User: The target is an NADPH-dependent oxidoreductase from bacteria.
Target sequence: MTKIGIITGSTRPGRNSLQVAQWVKNIADKRGDAEYEIVDLKDYNLPMYAEPVAAVLSQDYQTPEAIPWSQKIAELDGYVFICPEYNRSVTSALKNAIDYLYVEWNNKAAGIVSYGSTGGVRGAEALRVILWELQVPTVRTHPAMSLFTDFVNMSEFKPADIHEGSVTTLLDQVNAWTNAFEPLRTQ
Starting binder, a 64-residue minibinder: GDYDKYMKLVLVAMVARELRRIRRKAQGKKGMSQAENVKADQATAKELRKLTIKELKRLLKRLQ

Predicted structure:
């Protein structure tokens, strides 16, 4: 069965990405089309990337934390990134985690669910370009959560009703592309 | 030194890539998944790190 990871995009205390990830998983679990798993970046404790050999050349990572991260990403067939916007871009934590790997990402579709004071849309667009380098196409549908209207006190996630339909459409698209790419992943 | 450690990691990566290429060619269309290949390459690299730089250079030349 197809395995899709819902990746949290932040690790700081007070982060909101876990609440958003859990909400996406609750919607996704009703579908029966894939196995959905929250992949919480905080659990992997990745230090600042400093590998001596580029990930495009080698999966012989010298950082011990990179091995379980590599193996988890490699097991998944597709992704949903929960993408907070920090300083008009992706978070440092998410960029760091992405930079550790290369081939593990290849030929896998993704969706983006962003949040921020302006919906996190600039962070999401930066993420699309980053993922494009890794041969990870992102689907068109993009739920964008406002810290001011989809959260109470910017800390309790209370999404507007319209967002569930957007997540459903995003998951339809992620599943369609994930299944279409299966022959590329088994070569 | 540090140069030797770095050179060894590069050689391990180069040899592992050649071994993966040969394995894939031998397997044909019924080959391993992407996840299985990553795990296999990591296991192979762990074993290759046991070799000396001279041994790795000889092996690379033979595989190319």
């Amino acid at each position: 069965m197809t395995k899709i990871g819902i990746i949290t995009g932040s690790t700081r205390p007070g982060r909101n990405s876990l609440q958003v990830a859990q909400w996406v998983k609750n919607i996704a679990d009703k579908r029966g089309d894939a196995e959905y798993e929250i992949v919480d970046l905080k659990d992997y404790n990745l230090p600042m990337y400093a590998e001596p050999v580029a990930a495009v050349l080698s999966q012989d990572y010298q950082t011990p934390e990179a091995i379980p991260w590599s193996q988890k990403i490699a097991e998944l067939d597709g992704y949903v990134f929960i993408c907070p916007e920090y300083n008009r871009s992706v978070t440092s934590a998410l960029k760091n985690a992405i930079d550790y790997l290369y081939v593990e990402w290849n030929n896998k579709a993704a969706g983006i669910v962003s949040y921020g004071s302006t919906g996190g849309v600039r962070g999401a667009e930066a993420l699309r370009v980053i993922l494009w380098e890794l041969q990870v196409p992102t689907v068109r549908t993009h739920p964008a959560m406002s810290l001011f209207t989809d959260f109470v006190n910017m800390s309790e996630f209370k999404p507007a009703d319209i967002h569930e339909g957007s997540v459903t459409t995003l998951l339809d698209q992620v599943n369609a592309w994930t299944n279409a790419f299966e022959p590329l992943r088994t070569q | 030194g540090d140069y030797d450690k770095y050179m060894k990691l590069v050689l391990v990566a180069m040899v592992a890539r050649e071994l993966r290429r040969i394995r894939r060619k031998a397997q044909g269309k019924k080959g391993m998944s992407q996840a299985e290949n990553v795990k296999a390459d990591q296991a192979t690299a762990k074993e290759l790190r046991k070799l000396t730089i001279k041994e790795l250079k000889r092996l690379l030349k033979r595989l190319q």
Every verdict on binding here rests on a computer's estimate of the interface, and the structures are modelled too; nothing has been measured. The first step makes three replacements in the starting binder: Y6→F in helix 1, with K39→N and R49→N in helix 2. What would you expect them to do to the strength of binding, if anything?

Expert: Probably weaken it, and by a wide margin in the prediction, so the starting binder remains the running best. Y6 rests against the target's P52, and F6 still does. K39 loses most of its contact with the target's Q71. R49 packs on the target's D60 and forms a salt bridge with it, while N49 manages only a hydrogen bond. The binder's Q42, itself unchanged, also loses hydrogen bonds to Q59 and Q71. Losing the positive charge opposite D60 is a likely contributor, but the three replacements can't be separated here.

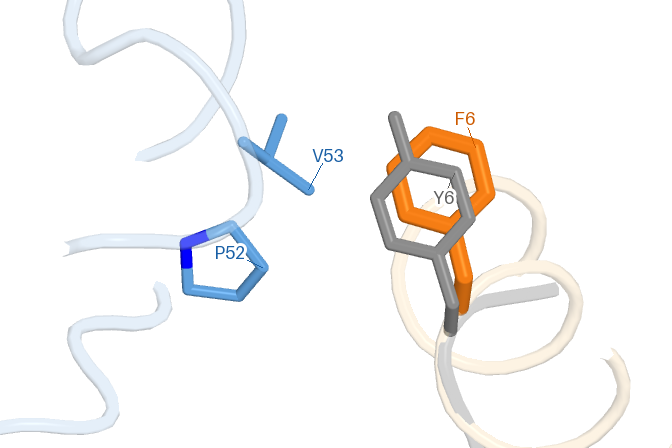
Close-up of Y6→F, with the old side chain in gray, the new one in orange and the target's P52 and V53 in blue. Each close-up shows one of several predicted models, with close polar atoms joined by dashes; some don't hold up in repeat predictions, and the text doesn't count them.

User: The next step is a single replacement in helix 1 of the starting binder, L9→F. Is binding gained or reduced?

Expert: Reduced, according to the prediction, and the running best doesn't change. L9 sits against the target's P52 and Q62, and F9 touches the same two residues. The one recorded loss is elsewhere: Q42 gives up its hydrogen bond to the target's Q71. The larger, flat ring may simply fit this spot less well than leucine, though the contacts explain the drop only in part.

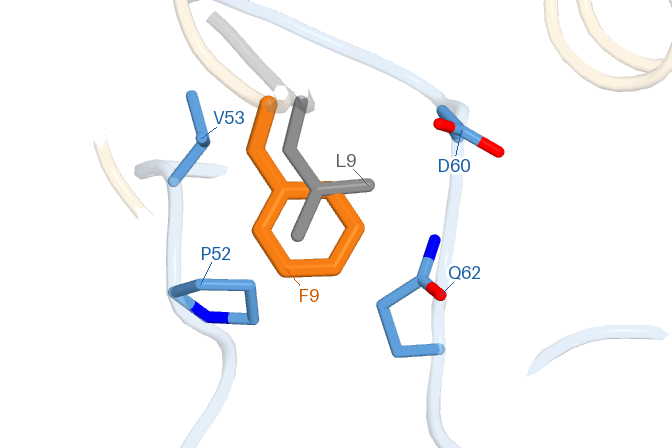
Close-up of L9→F beside the target's P52, V53, D60 and Q62.

User: Now A35→L, near the start of helix 2. Could it cost the binder some of its grip on the target?

Expert: No, the grip is predicted to tighten, and the binder with L35 becomes the running best. A35 packs on the target's A74 and E75. L35 keeps both contacts and reaches Q71 as well. Since this is the only replacement, the predicted gain belongs to it, and the likely reason is that a larger greasy side chain covers more of the target's surface.

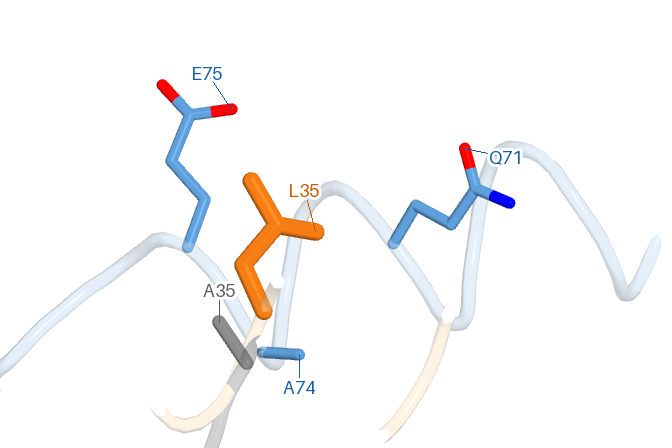
Close-up of A35→L beside the target's Q71, A74 and E75.

User: With L35 in place, the next step is N37→R, also in helix 2. What would you expect it to do to the strength of binding, if anything?

Expert: Probably nothing; the prediction comes out about level, and the running best stays. N37 has no steady contact with the target. R37 gains two: its side chain hydrogen-bonds to the backbone of the target's R185 and packs on Q187. Those additions look helpful, yet they bring no predicted gain, and the contacts don't say why.

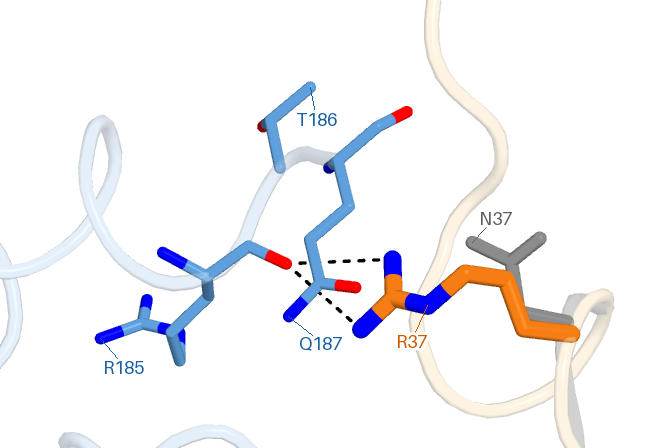
Close-up of N37→R beside the target's R185, T186 and Q187.

User: Three replacements go into the running best together: V12→K in helix 1, M32→Q in the loop before helix 2, and L35→Q. Is binding gained or reduced?

Expert: Reduced, and heavily, by the prediction; the running best is kept. Before the change, V12 only grazes the target's D60 and M32 only grazes T186, while L35 packs on Q71, A74 and E75. Afterwards the model finds no placement it can trust, so there are no new contacts to compare. Swapping greasy L35 for a polar side chain plausibly hurts, but the step doesn't isolate it.

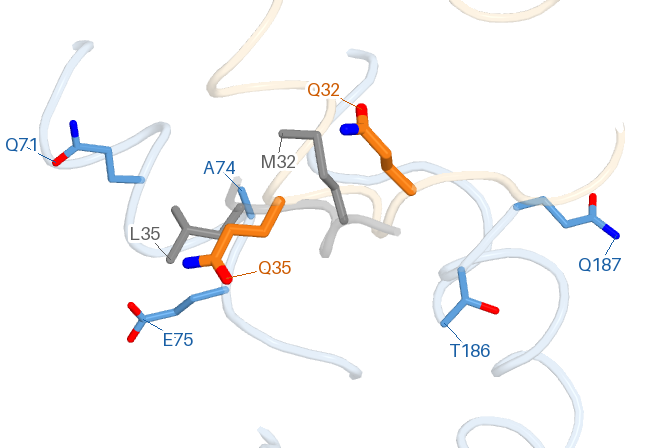
Close-up of L35→Q and M32→Q, with the target's Q71, A74, E75, T186 and Q187.

User: Next come Y6→F, Q34→T and L35→G, all in the running best. Could they cost the binder some of its grip?

Expert: No, the grip is predicted to stay about as before, and the running best stands. F6 keeps P52 but loses Y6's contact with V53. The side chain of Q34 hydrogen-bonds to the backbone of the target's V103 and to K108; T34 instead packs on A74 and K108 and bonds to the backbone of R185. G35 has no side chain to pack on Q71, A74 and E75, though its backbone hydrogen-bonds with that of A74. The binder's V38 also picks up E104. The gains may offset the loss of the leucine.

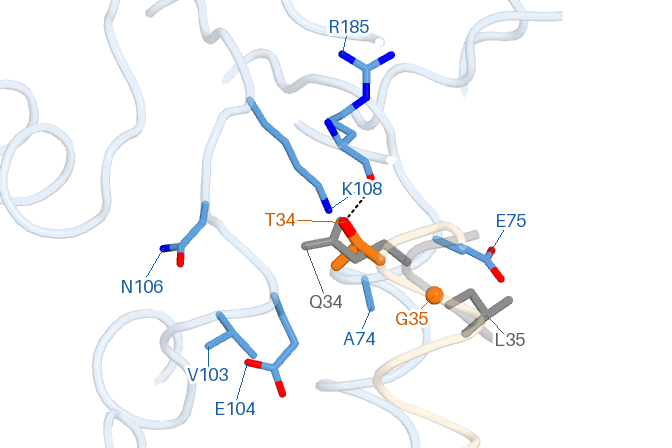
Close-up of Q34→T and L35→G, with the target's A74, E75, V103, E104, N106, K108 and R185.

User: Another set of three on the running best: L9→V, M32→F and R49→V. What would you expect them to do to the strength of binding, if anything?

Expert: Probably weaken it, with a large predicted drop, so the running best is unchanged. L9 starts out packed on the target's P52 and Q62, and R49 is in its salt bridge with D60; M32 has only a slight touch on T186. The model gives no reliable placement for the new binder. V49 can't carry the charge that pairs with D60, which is a reasonable suspect, but the blame can't be divided among the three.

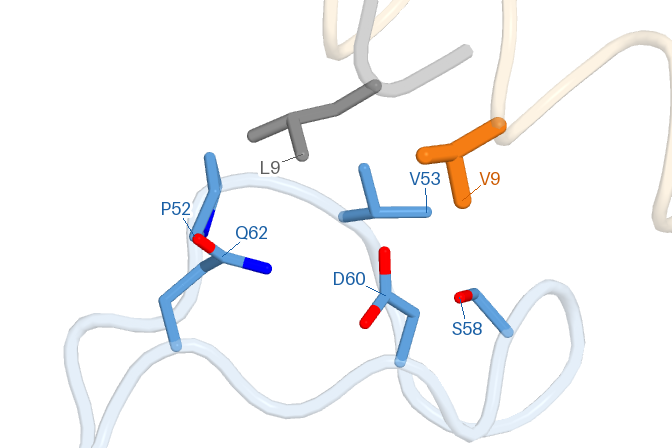
Close-up of L9→V beside the target's P52, V53, S58, D60 and Q62.

User: Helix 1 takes the next three, again on the running best: V12→A, A13→D and R17→A. Is binding gained or reduced?

Expert: Reduced, and by a lot in the prediction; the running best holds. All three original residues are at the fringe: V12 brushes the target's D60, A13 brushes L57 and S58, and R17 brushes L57. Once more the model reaches no dependable placement. D13 would put a negative charge beside greasy L57, which may be unfavorable, though such light contacts don't really account for so large a fall.

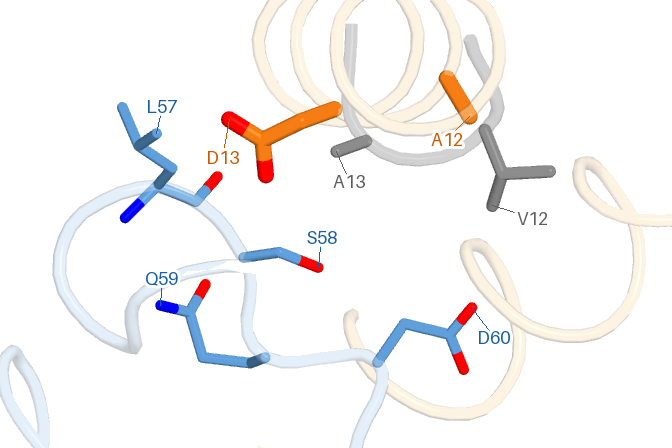
Close-up of A13→D and V12→A beside the target's L57, S58, Q59 and D60.

User: Helix 2 now gets Q34→T, N37→R and A45→S in the running best, with L35 kept. Could they cost the binder some of its grip?

Expert: No, the grip is predicted to tighten, and this binder, with T34, L35, R37 and S45, becomes the running best. T34 gives up Q34's hydrogen bonds to V103 and K108 and packs on the target's A74, E104 and K108 instead. R37 again bonds to the backbone of R185 and packs on Q187. S45 stays against D60, as A45 did, and V38 gains E104. The added contacts may explain the gain jointly. N37→R came out level by itself earlier, so no one replacement can take the credit.

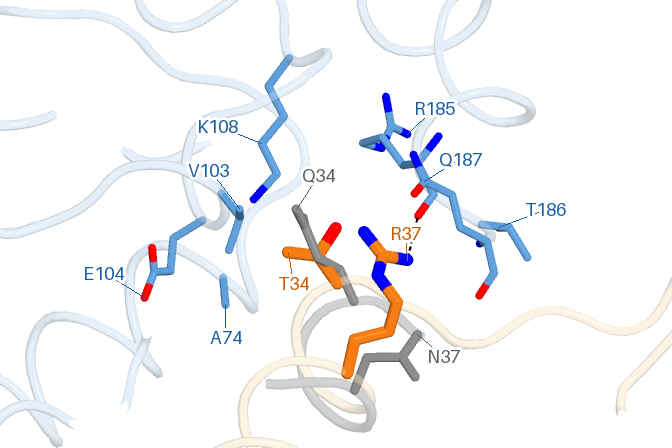
Close-up of Q34→T and N37→R, with the target's A74, V103, E104, K108, R185, T186 and Q187.

User: On this new running best, try D4→E, at the start of helix 1. What would you expect it to do to the strength of binding, if anything?

Expert: Probably nothing; the two are predicted to be about equal, and the running best stays. Neither D4 nor E4 has a steady contact with the target. The charge is the same and the side chain only slightly longer, so a flat result is unsurprising.

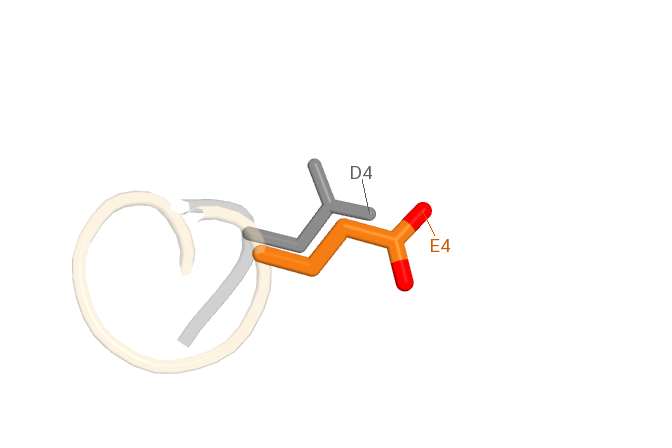
Close-up of D4→E, where no target residue is near enough to be drawn.

User: R37→I puts a greasy side chain where the arginine is. Is binding gained or reduced?

Expert: Reduced, by the prediction, and R37 stays in the running best. R37 hydrogen-bonds to the backbone of the target's R185 and packs on Q187, while I37 keeps only a faint touch on Q187. Isoleucine's side chain can't hydrogen-bond, which probably matters here. So the arginine appears to help in this binder, even though adding it to the earlier one changed nothing.

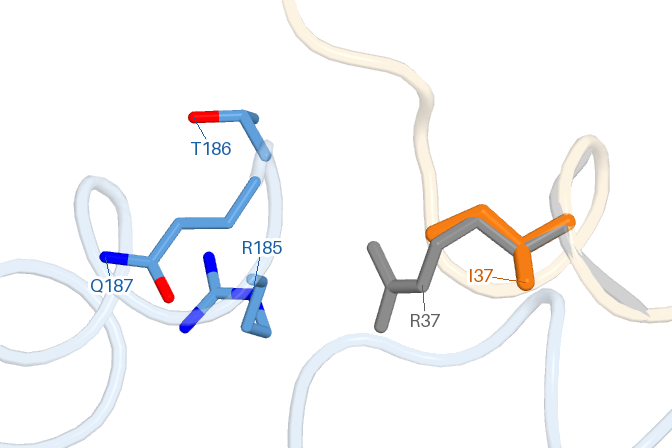
Close-up of R37→I beside the target's R185, T186 and Q187.

User: Next, Y6→F, L35→G and D41→N together in the running best. Could they cost the binder some of its grip?

Expert: No, the grip is predicted to hold about steady, and the running best remains. F6 keeps P52. G35 loses the packing on the target's Q71, A74 and E75 and gains a backbone hydrogen bond with A74. D41 merely grazes Q59, whereas N41 hydrogen-bonds to it. These new bonds may make up for the missing leucine.

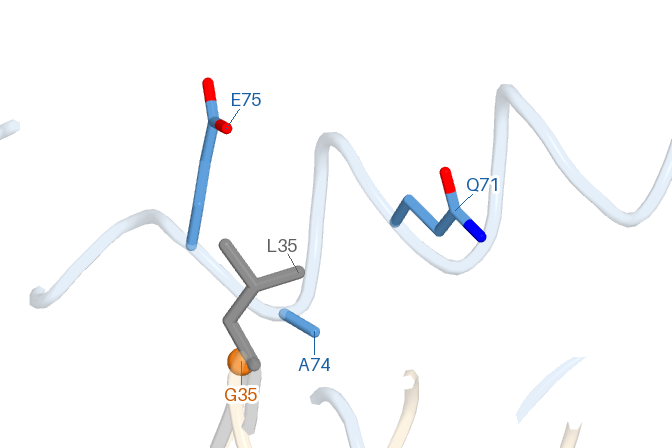
Close-up of L35→G beside the target's Q71, A74 and E75.

User: Y6→F returns, now with L51→M in the loop after helix 2 and K57→R in helix 3. What would you expect this to do to the strength of binding, if anything?

Expert: Probably nothing; the prediction is about level, and the running best is kept. F6 rests on the target's P52 just as Y6 does. Positions 51 and 57 have no steady target contact before or after. All three replacements are conservative, which fits the flat result.

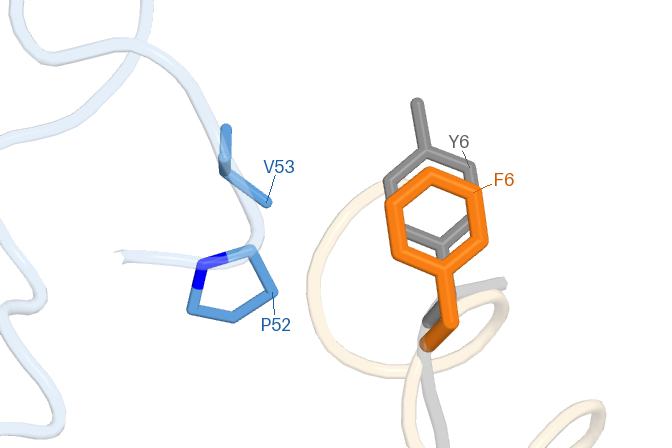
Close-up of Y6→F beside the target's P52 and V53.

User: Then V10→Y in helix 1, G31→S in the loop and V38→R in helix 2, all in the running best. Is binding gained or reduced?

Expert: Reduced, and greatly, in the prediction; the running best stays. V38 is the main contact among the three, packed on the target's A74 and E104. V10 only skims V53, and G31 skims T186 and Q187. The model has no trustworthy placement for the new binder. Arginine's charge should suit E104, so size may be the trouble, at position 38 or at 10, but the step can't tell which.

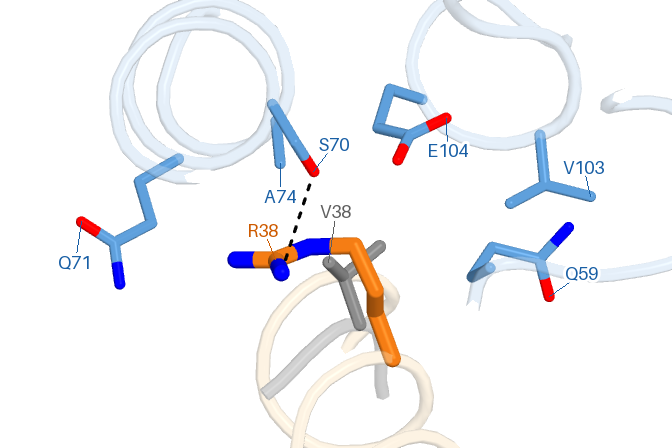
Close-up of V38→R, with the target's Q59, S70, Q71, A74, V103 and E104.

User: V10→M alone, in the running best: could it cost the binder some of its grip?

Expert: No, the grip is predicted to stay much as it was, and V10 remains in the running best. V10 has only a light touch on the target's V53, while the longer M10 packs on V53 and L57. The extra greasy contact earns no predicted advantage, and the contacts don't show why.

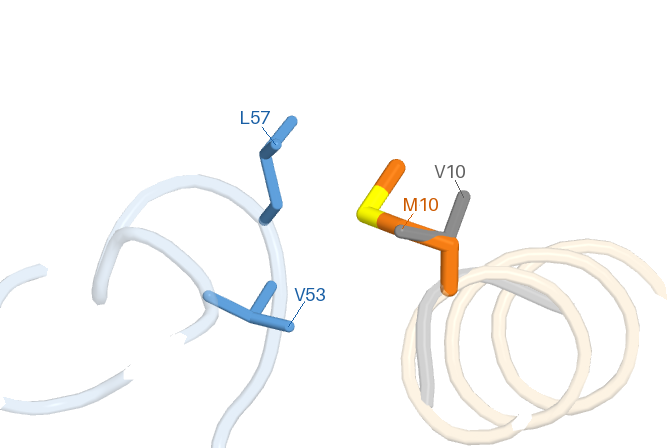
Close-up of V10→M beside the target's V53 and L57.

User: Now L9→V and A13→K in helix 1, with R49→K in helix 2. What would you expect them to do to the strength of binding, if anything?

Expert: Probably weaken it, and severely by the prediction, so the running best is unchanged. V9 leaves the target's P52 and Q62 for V53 and L57, and Y6 loses P52. K13 gains a hydrogen bond to the backbone of V56. K49 keeps the salt bridge with D60 but not the packing. Keeping the charge isn't enough here; the shorter valine may be part of the problem, though the three aren't separated.

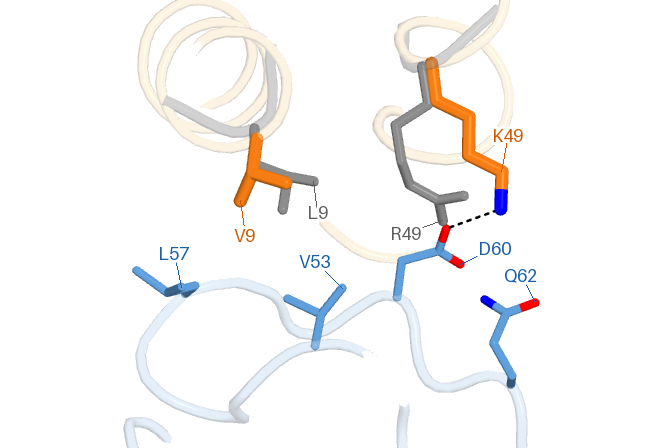
Close-up of L9→V and R49→K, with the old binder laid onto the new pose and the target's V53, L57, D60 and Q62 shown.

User: Which binder is the best overall, and how does it compare with the start?

Expert: It is the one from step nine, carrying Q34→T, A35→L, N37→R and A45→S, and it is predicted to bind far more strongly than the starting binder.
Final sequence: GDYDKYMKLVLVAMVARELRRIRRKAQGKKGMSTLERVKADQATSKELRKLTIKELKRLLKRLQ

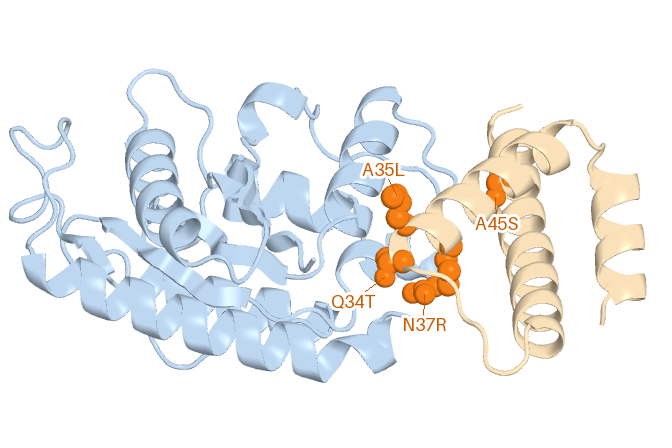
The whole final complex, with the target in pale blue, the binder in pale orange and the side chains that differ from the start as orange spheres.

User: So what does this target want from a binder?

Expert: The predictions favor a greasy patch flanked by well-placed polar contacts. In helix 1, leucine at 9 suits the target's P52 and Q62: phenylalanine alone is predicted to be weaker, and valine appears only in sets that fall far. Position 6 needs a ring against P52, as far as tested, and tyrosine's hydroxyl seems dispensable.

In helix 2, leucine at 35 improves on alanine against Q71, A74 and E75. It may not be essential, since glycine comes out level twice in company. V38 covers A74 and E104, and the one set that puts arginine there fails badly. Threonine at 34 is part of the best binder, though never tested alone. At 37, arginine is favored over isoleucine for its hydrogen bond to the backbone of R185, but its benefit seems to depend on the rest of the binder. Q42, never replaced, bonds to Q59, S70 and Q71.

Arginine at 49 is the safest choice facing D60. Asparagine, valine and lysine all appear in sets predicted to be much weaker, so avoid giving up its charge or its packing, even if its own share is unproven. Be wary, too, of changing several helix 1 residues at once, including those that barely meet the target. Positions without steady contact, such as 4, 51 and 57, tolerate similar side chains but offer no predicted gain.